# Designing a nanobody against a Halobacterial output domain-containing protein

How can one binder cover greasy side chains without stranding the charges beside them? That is the problem posed by this Halobacterial output domain-containing protein from Micrococcaceae, whose helices and strands mix aromatic and aliphatic residues with acidic ones. Every structure and every effect on binding described here is computed, not measured.

Target sequence: MPSSPSAEPAETFASSPIDDAVSACGVDGTEGVQVGDEGRSISISTEGAESSGAPYAALVCVLDELEVSDSIVSRMDSTRALDGNLSGEWGDFSASWGYHPDSGMNVVIEIADQR

Starting nanobody: QVQLVESGGGSVQAGGSLRLSCAASGNTFRVYVYGWFRQAPGKEREGVAALLRPFGPTYYADSVKGRFTVSLDNAKNTVYLQMNSLKPEDTALYYCAAMSPSNSPDYFDPDYADYWGQGTQVTVSA

This is the structural model for those sequences.
Amino acid sequence: MPSSPSAEPAETFASSPIDDAVSACGVDGTEGVQVGDEGRSISISTEGAESSGAPYAALVCVLDELEVSDSIVSRMDSTRALDGNLSGEWGDFSASWGYHPDSGMNVVIEIADQR
Amino acid sequence: QVQLVESGGGSVQAGGSLRLSCAASGNTFRVYVYGWFRQAPGKEREGVAALLRPFGPTYYADSVKGRFTVSLDNAKNTVYLQMNSLKPEDTALYYCAAMSPSNSPDYFDPDYADYWGQGTQVTVSA
Repeated sequence: MPSSPSAEPAETFASSPIDDAVSACGVDGTEGVQVGDEGRSISISTEGAESSGAPYAALVCVLDELEVSDSIVSRMDSTRALDGNLSGEWGDFSASWGYHPDSGMNVVIEIADQR
Repeated sequence: QVQLVESGGGSVQAGGSLRLSCAASGNTFRVYVYGWFRQAPGKEREGVAALLRPFGPTYYADSVKGRFTVSLDNAKNTVYLQMNSLKPEDTALYYCAAMSPSNSPDYFDPDYADYWGQGTQVTVSA
């Protein structure tokens, strides 16, 4: 198994647009922000009514760095708790998102292409 | 470049209501924070309400909580400030601002405003 404890980061985060966005927004290590899939996905859970989480500004900074389309922003702007989970795509990214009053906004963004 | 134009100001008796409008034009899809500020004669400009995009979370100064509501109509690119139960101390020149998003929660700091409207006067008589 080439997955020895010191897995080399050569295929990792320095070249990923998601990693670049996390660095540009200063949100590395922020509660509620998790990068997955070797830099190909990011999960952002904002603070909610009774729970901690990422500041809302962290979500909007990452979306801006990933060049989210105007149409996706408009759909996110109108998302309410009764809407459930919605999804959309822009560029090489896909996202799903939802709102829950207890846990805030929950957004998952992933790179759609395999390379 | 964003342009902001306020309207809806006027005179009203205490206890009355007004709705201010802020028409935004230009590159408005990248305005992530709208703020309402006010300035009474001889006083410093102070934050009143803020609205964040997307998803539209709102924040209010303690002096206006429960009386004022900020909202956004995306189709018209217009931010509203609904002001109910108005008091003489609400008398001020009201400004709309497009503000820098920051990791700081202080959306009421006018130094974070990138663009300002010309202001609209609200006068509340006893």

Numbering is sequential along each chain, with no antibody scheme. Substitutions are always in the binder, and each variant is built on and compared with the incumbent, the best design so far.

1. What does R30W+L52I do, with one substitution in CDR1 and one in CDR2? The starting nanobody cannot be placed reliably on the target, so neither old residue has known partners. The variant scores below it. Its placement is also uncertain, leaving no contacts to explain the result.

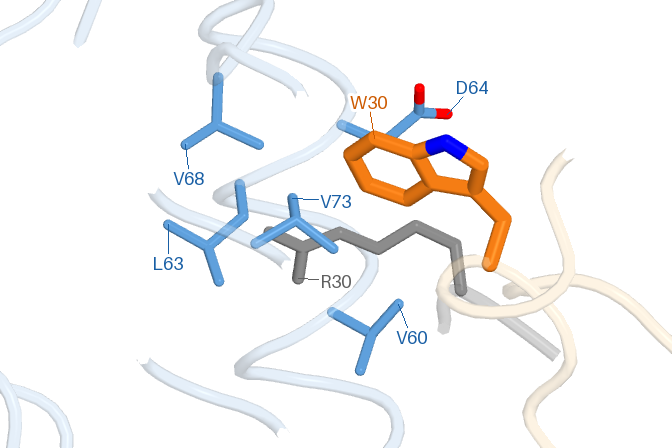
R30W near target Leu63 and Asp64, with the old binder laid onto the new pose; old side chains are gray, new ones orange and target residues blue. These views use one predicted model apiece and draw its polar contacts as dashes; the text counts only contacts that most of the models share.

2. How does F29D+Y32F fare, adding an acid and removing a hydroxyl in CDR1? Again, the old residues have no dependable contacts. The modelled interface improves, and this becomes the incumbent. A defined pose emerges, with Phe32 against target Val60, Asp64 and Val73, where a nonpolar ring plausibly suits the valines. Binder Asp29 meets target Asp70 despite their like charges. Neither substitution can be credited alone.

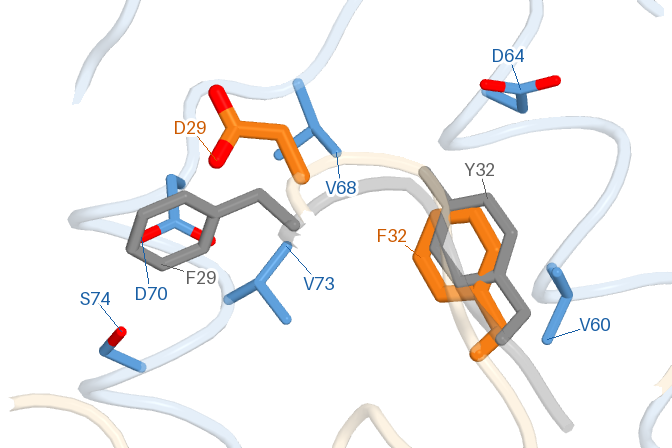
Y32F and F29D near target Val60, Asp64, Asp70 and Val73.

3. What follows from R53S+F55W+Y107N? Binder Arg53 forms salt bridges with target Asp70 and Asp77. Binder Phe55 nestles among target Leu59, Met76, Thr79, Trp97, Tyr99, Met105 and Val107, while binder Tyr107 grazes target Tyr56. The predicted effect is negative, and the pose becomes uncertain. Serine cannot supply the salt bridges, and tryptophan may crowd the hydrophobic pocket.

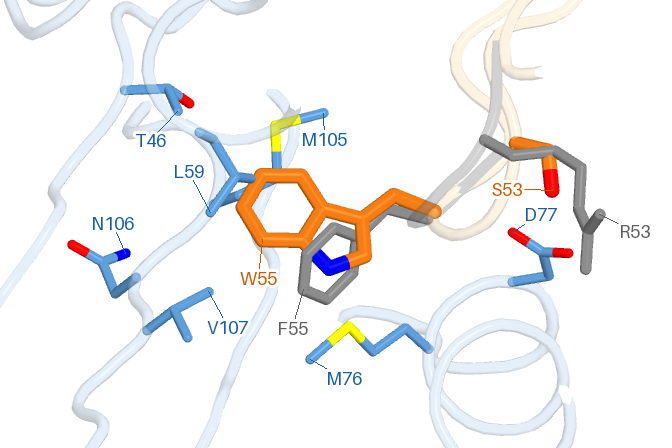
F55W and R53S laid onto the earlier pose, near target Met76, Asp77 and Met105.

4. Does M99S+S104V matter, when neither CDR3 residue keeps a steady hold on the target? The variant is a poorer predicted binder, with no trustworthy placement. The contacts do not explain why.

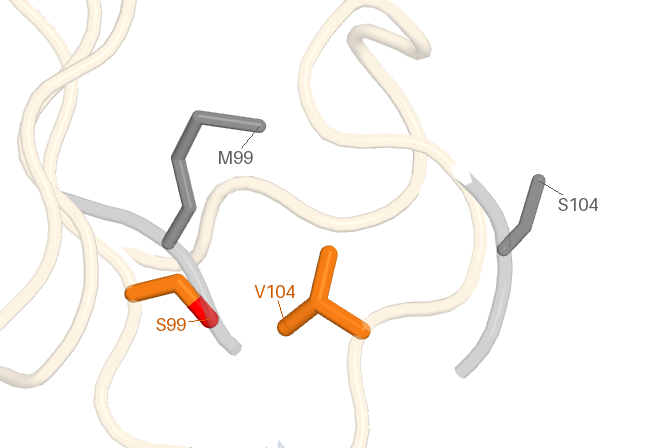
S104V and M99S laid onto the earlier pose, with no target residue close enough to draw.

5. What about L52M+P101R+S104V? Binder Leu52 rests against target Tyr56, binder Pro101 touches target Ala57 and Val60, and binder Ser104 has no regular partner. This variant scores above the incumbent and replaces it. Met52 keeps the tyrosine contact, while Arg101 and Val104 make no lasting ones. Binder Ser102 gains a hydrogen bond to target Asp64, perhaps because removing the proline lets CDR3 settle differently.

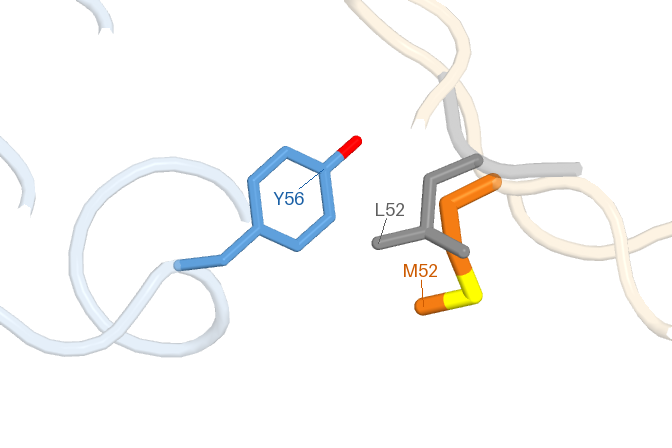
L52M beside target Tyr56.

6. Can V31T+D109T shift the balance, from two positions without stable target contacts? The predicted effect is about neutral, so the incumbent stays. Neither threonine engages the target. Binder Arg30 gains contact with target Glu67 as binder Asp29 loses touch with target Asp70, apparently an even trade.

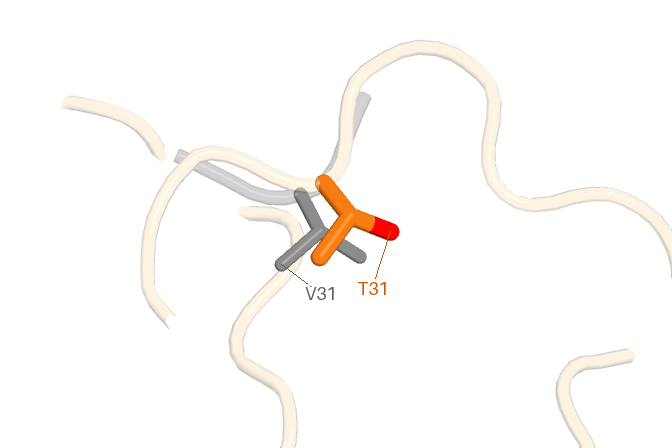
V31T, with no target residue close enough to draw.

7. And V33A+D109T, where binder Val33 likewise lacks a steady partner? The modelled interface is essentially unchanged, and the variant is set aside. Neither new residue holds on to the target, which may explain the indifference.

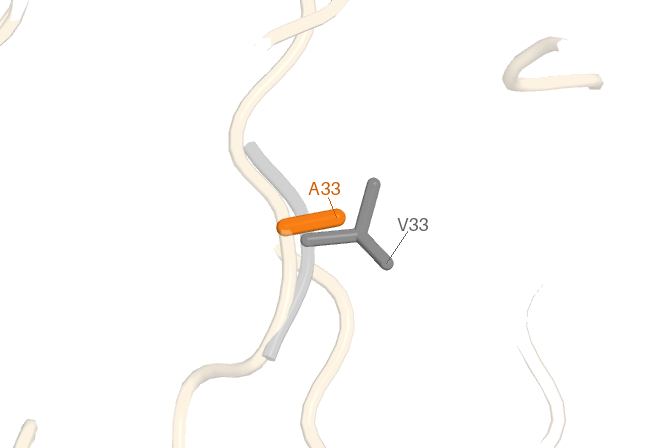
V33A, with no target residue close enough to draw.

8. What happens with M99S+Y107F+D109T, at three CDR3 positions that make no persistent contact in the incumbent? The modelled interface deteriorates sharply, and the binder no longer has a clear placement. An effect on loop shape is possible, but the contacts offer no explanation.

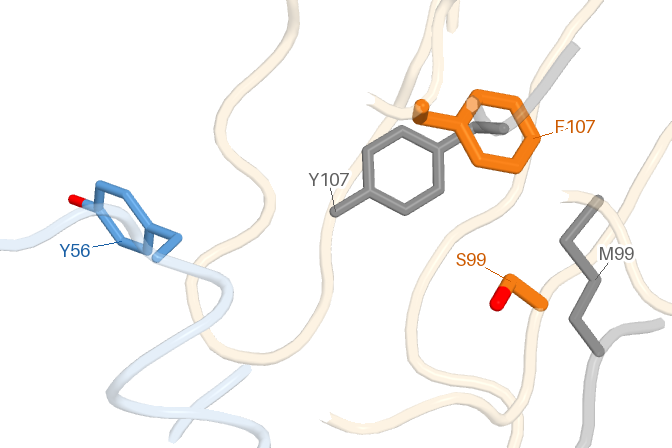
Y107F and M99S, with target Tyr56.

9. How does the site respond to F32L+M52F+F55W? Binder Phe32 lies against target Val60 and Asp64, binder Met52 against target Tyr56, and binder Phe55 in the hydrophobic pocket. The variant scores far below the incumbent and loses its defined pose. Shrinking one contact residue while enlarging two others probably spoils the fit, though their shares cannot be separated.

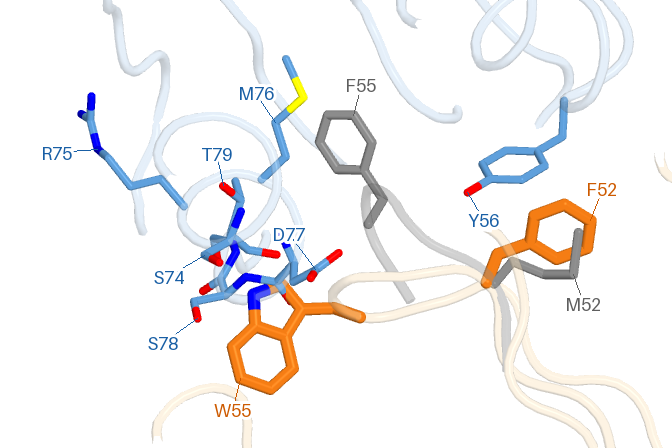
F55W and M52F laid onto the earlier pose, near target Tyr56, Met76 and Asp77.

10. What comes of V31T+V33A+Y107F, none of whose old residues touches the target consistently? The result is a better predicted binder and the new incumbent. The replacements make no steady contacts either, so the gain is unexplained. Y107F also appears in the much poorer variant 8, which suggests that accompanying substitutions matter.

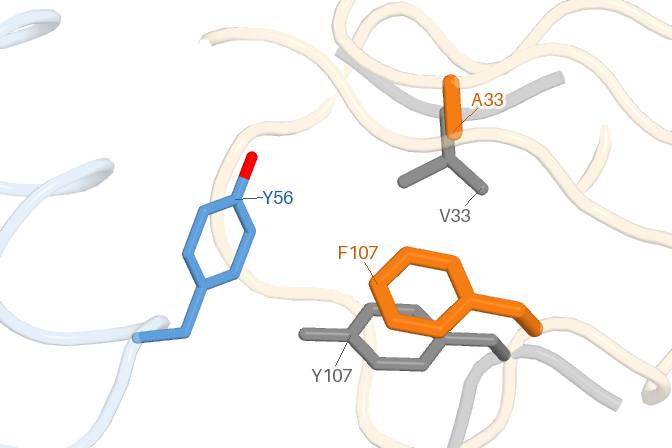
Y107F and V33A, with target Tyr56.

11. How does D29Y+R30Y compare? Binder Asp29 sits close to the like-charged target Asp70, and binder Arg30 now forms a salt bridge with target Asp64. The predicted effect is negative. Tyr29 still touches that first aspartate, but Tyr30 finds no stable partner. Losing the salt bridge may cost more than relieving the repulsion returns.

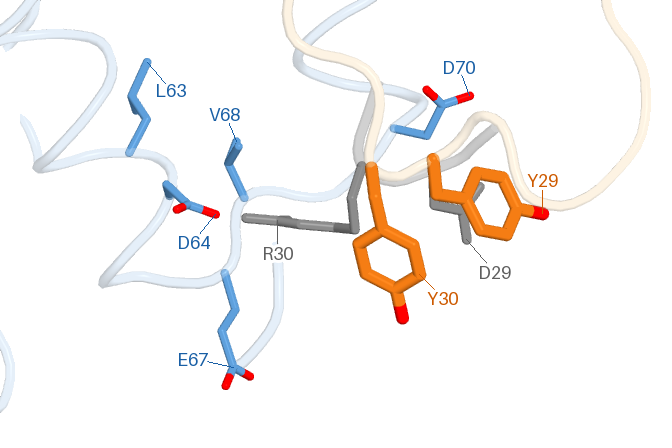
D29Y and R30Y near target Asp64, Glu67 and Asp70.

12. Where does F55L+S102N lead? Binder Phe55 occupies the pocket, and binder Ser102 hydrogen-bonds to target Asp64. The variant is a far poorer predicted binder. Leu55 keeps the backbone hydrogen bond to target Asp77 and still touches target Thr79, Tyr99 and Met105, but loses Leu59, Met76, Trp97 and Val107. Asn102 trades the hydrogen bond for contact with target Cys61, and binder Arg53 loses its backbone bond to target Tyr56. An underfilled pocket and fewer hydrogen bonds probably outweigh the contacts gained nearby.

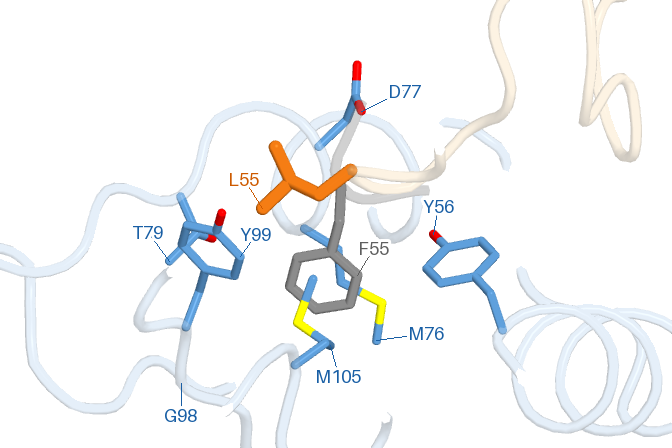
F55L near target Met76, Asp77, Tyr99 and Met105.

13. What does M99S+Y112S bring, replacing two bulky residues that lack steady target contacts? The modelled interface improves, and both substitutions are carried forward. Neither serine engages the target, so any benefit is presumably indirect. M99S accompanies losses in variants 4 and 8, so it cannot be called favorable by itself.

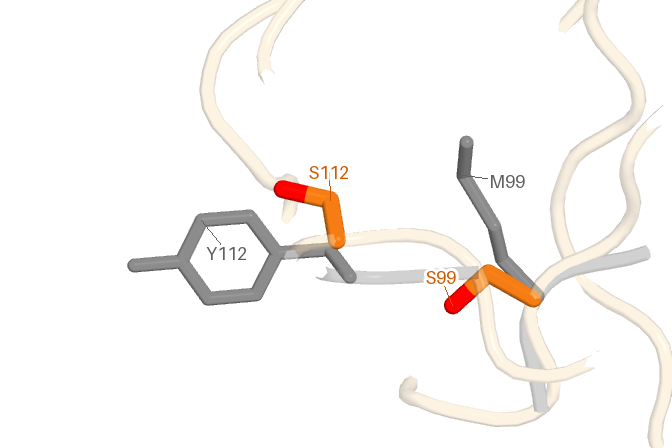
M99S and Y112S, with no target residue close enough to draw.

14. What is the effect of R30H+R53K+S102G? Binder Arg30 and Ser102 both bond to target Asp64, and the arginine also reaches the backbone of target Val68. Binder Arg53 bonds to target Asp70, Ser74 and Asp77. The variant scores far below the incumbent, and its pose is unreliable. Histidine is mostly uncharged, lysine lacks arginine's broad hydrogen-bonding head, and glycine has no hydroxyl, so several polar links may weaken together.

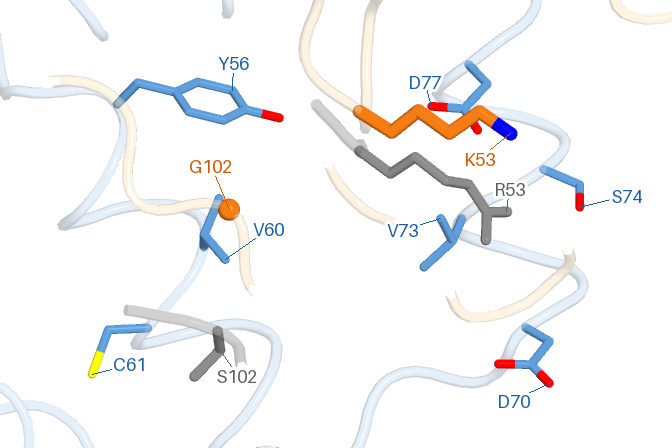
R53K and S102G near target Val60, Asp70, Ser74 and Asp77.

15. How about D29T+P54Y+F55W? Binder Asp29 adjoins target Asp70, while binder Pro54 touches target Leu63 and Met76, next to Phe55 in the pocket. The predicted effect is strongly negative, with no dependable pose. Two enlarged neighbors may overcrowd the CDR2 tip. Every variant carrying F55W loses, although none tests it alone.

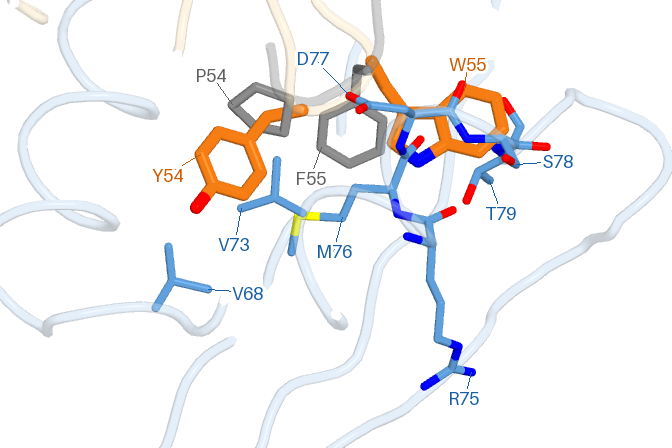
F55W and P54Y laid onto the earlier pose, near target Val73, Met76 and Asp77.

16. What results from R30N+F55R+S102G? Binder Arg30 and Ser102 hold target Asp64, and binder Phe55 fills the pocket. The modelled interface deteriorates greatly, and the placement becomes doubtful. Putting a charge among nonpolar side chains is probably costly, as is removing both of the aspartate's bonding partners.

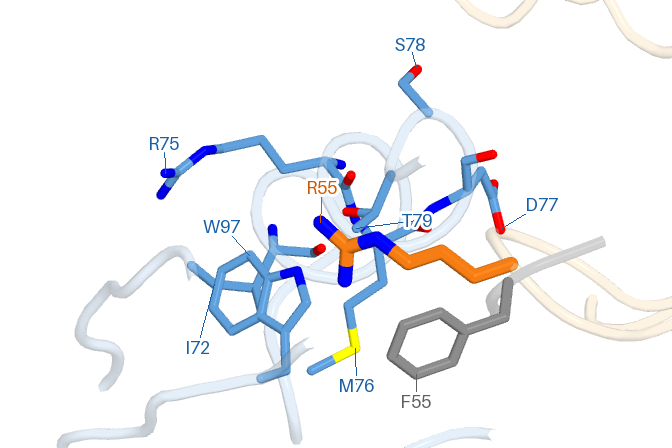
F55R laid onto the earlier pose, near target Met76, Asp77 and Trp97.

The overall best is variant 13, which accumulates F29D+Y32F, L52M+P101R+S104V, V31T+V33A+Y107F and M99S+Y112S. It is a far better predicted binder than the start, though its modelled interface is only moderately certain.

Final nanobody: QVQLVESGGGSVQAGGSLRLSCAASGNTDRTFAYGWFRQAPGKEREGVAALMRPFGPTYYADSVKGRFTVSLDNAKNTVYLQMNSLKPEDTALYYCAASSRSNVPDFFDPDSADYWGQGTQVTVSA

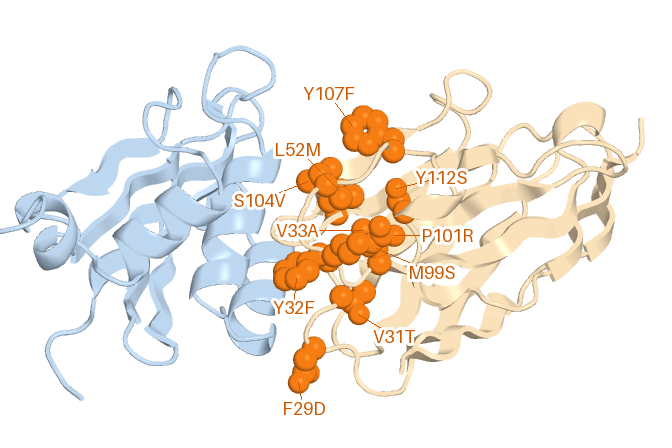
The final complex, with the target pale blue, the binder pale orange and side chains that differ from the start as orange spheres.

So what does this target want? The predictions favor a CDR2 that combines hydrophobic fit with positive charge. Binder Phe55 fills the pocket of target Leu59, Met76, Trp97, Tyr99, Met105 and Val107, flanked by compact Pro54 and Pro57, with Met52 against target Tyr56. Binder Arg53 pairs with target Asp70 and Asp77, and framework Asn74 adds a hydrogen bond to the latter. Around target Val60 and Asp64, the favored binder residues are aromatic Phe32, positively charged Arg30 and the small hydrogen-bond donor Ser102.

The predictions argue against a larger, smaller or charged side chain at binder position 55, extra bulk at 54, and removing the partners of the target's aspartates. These lessons all come from combined substitutions, and positions without direct contacts can help or hurt, so each combination needs its own check.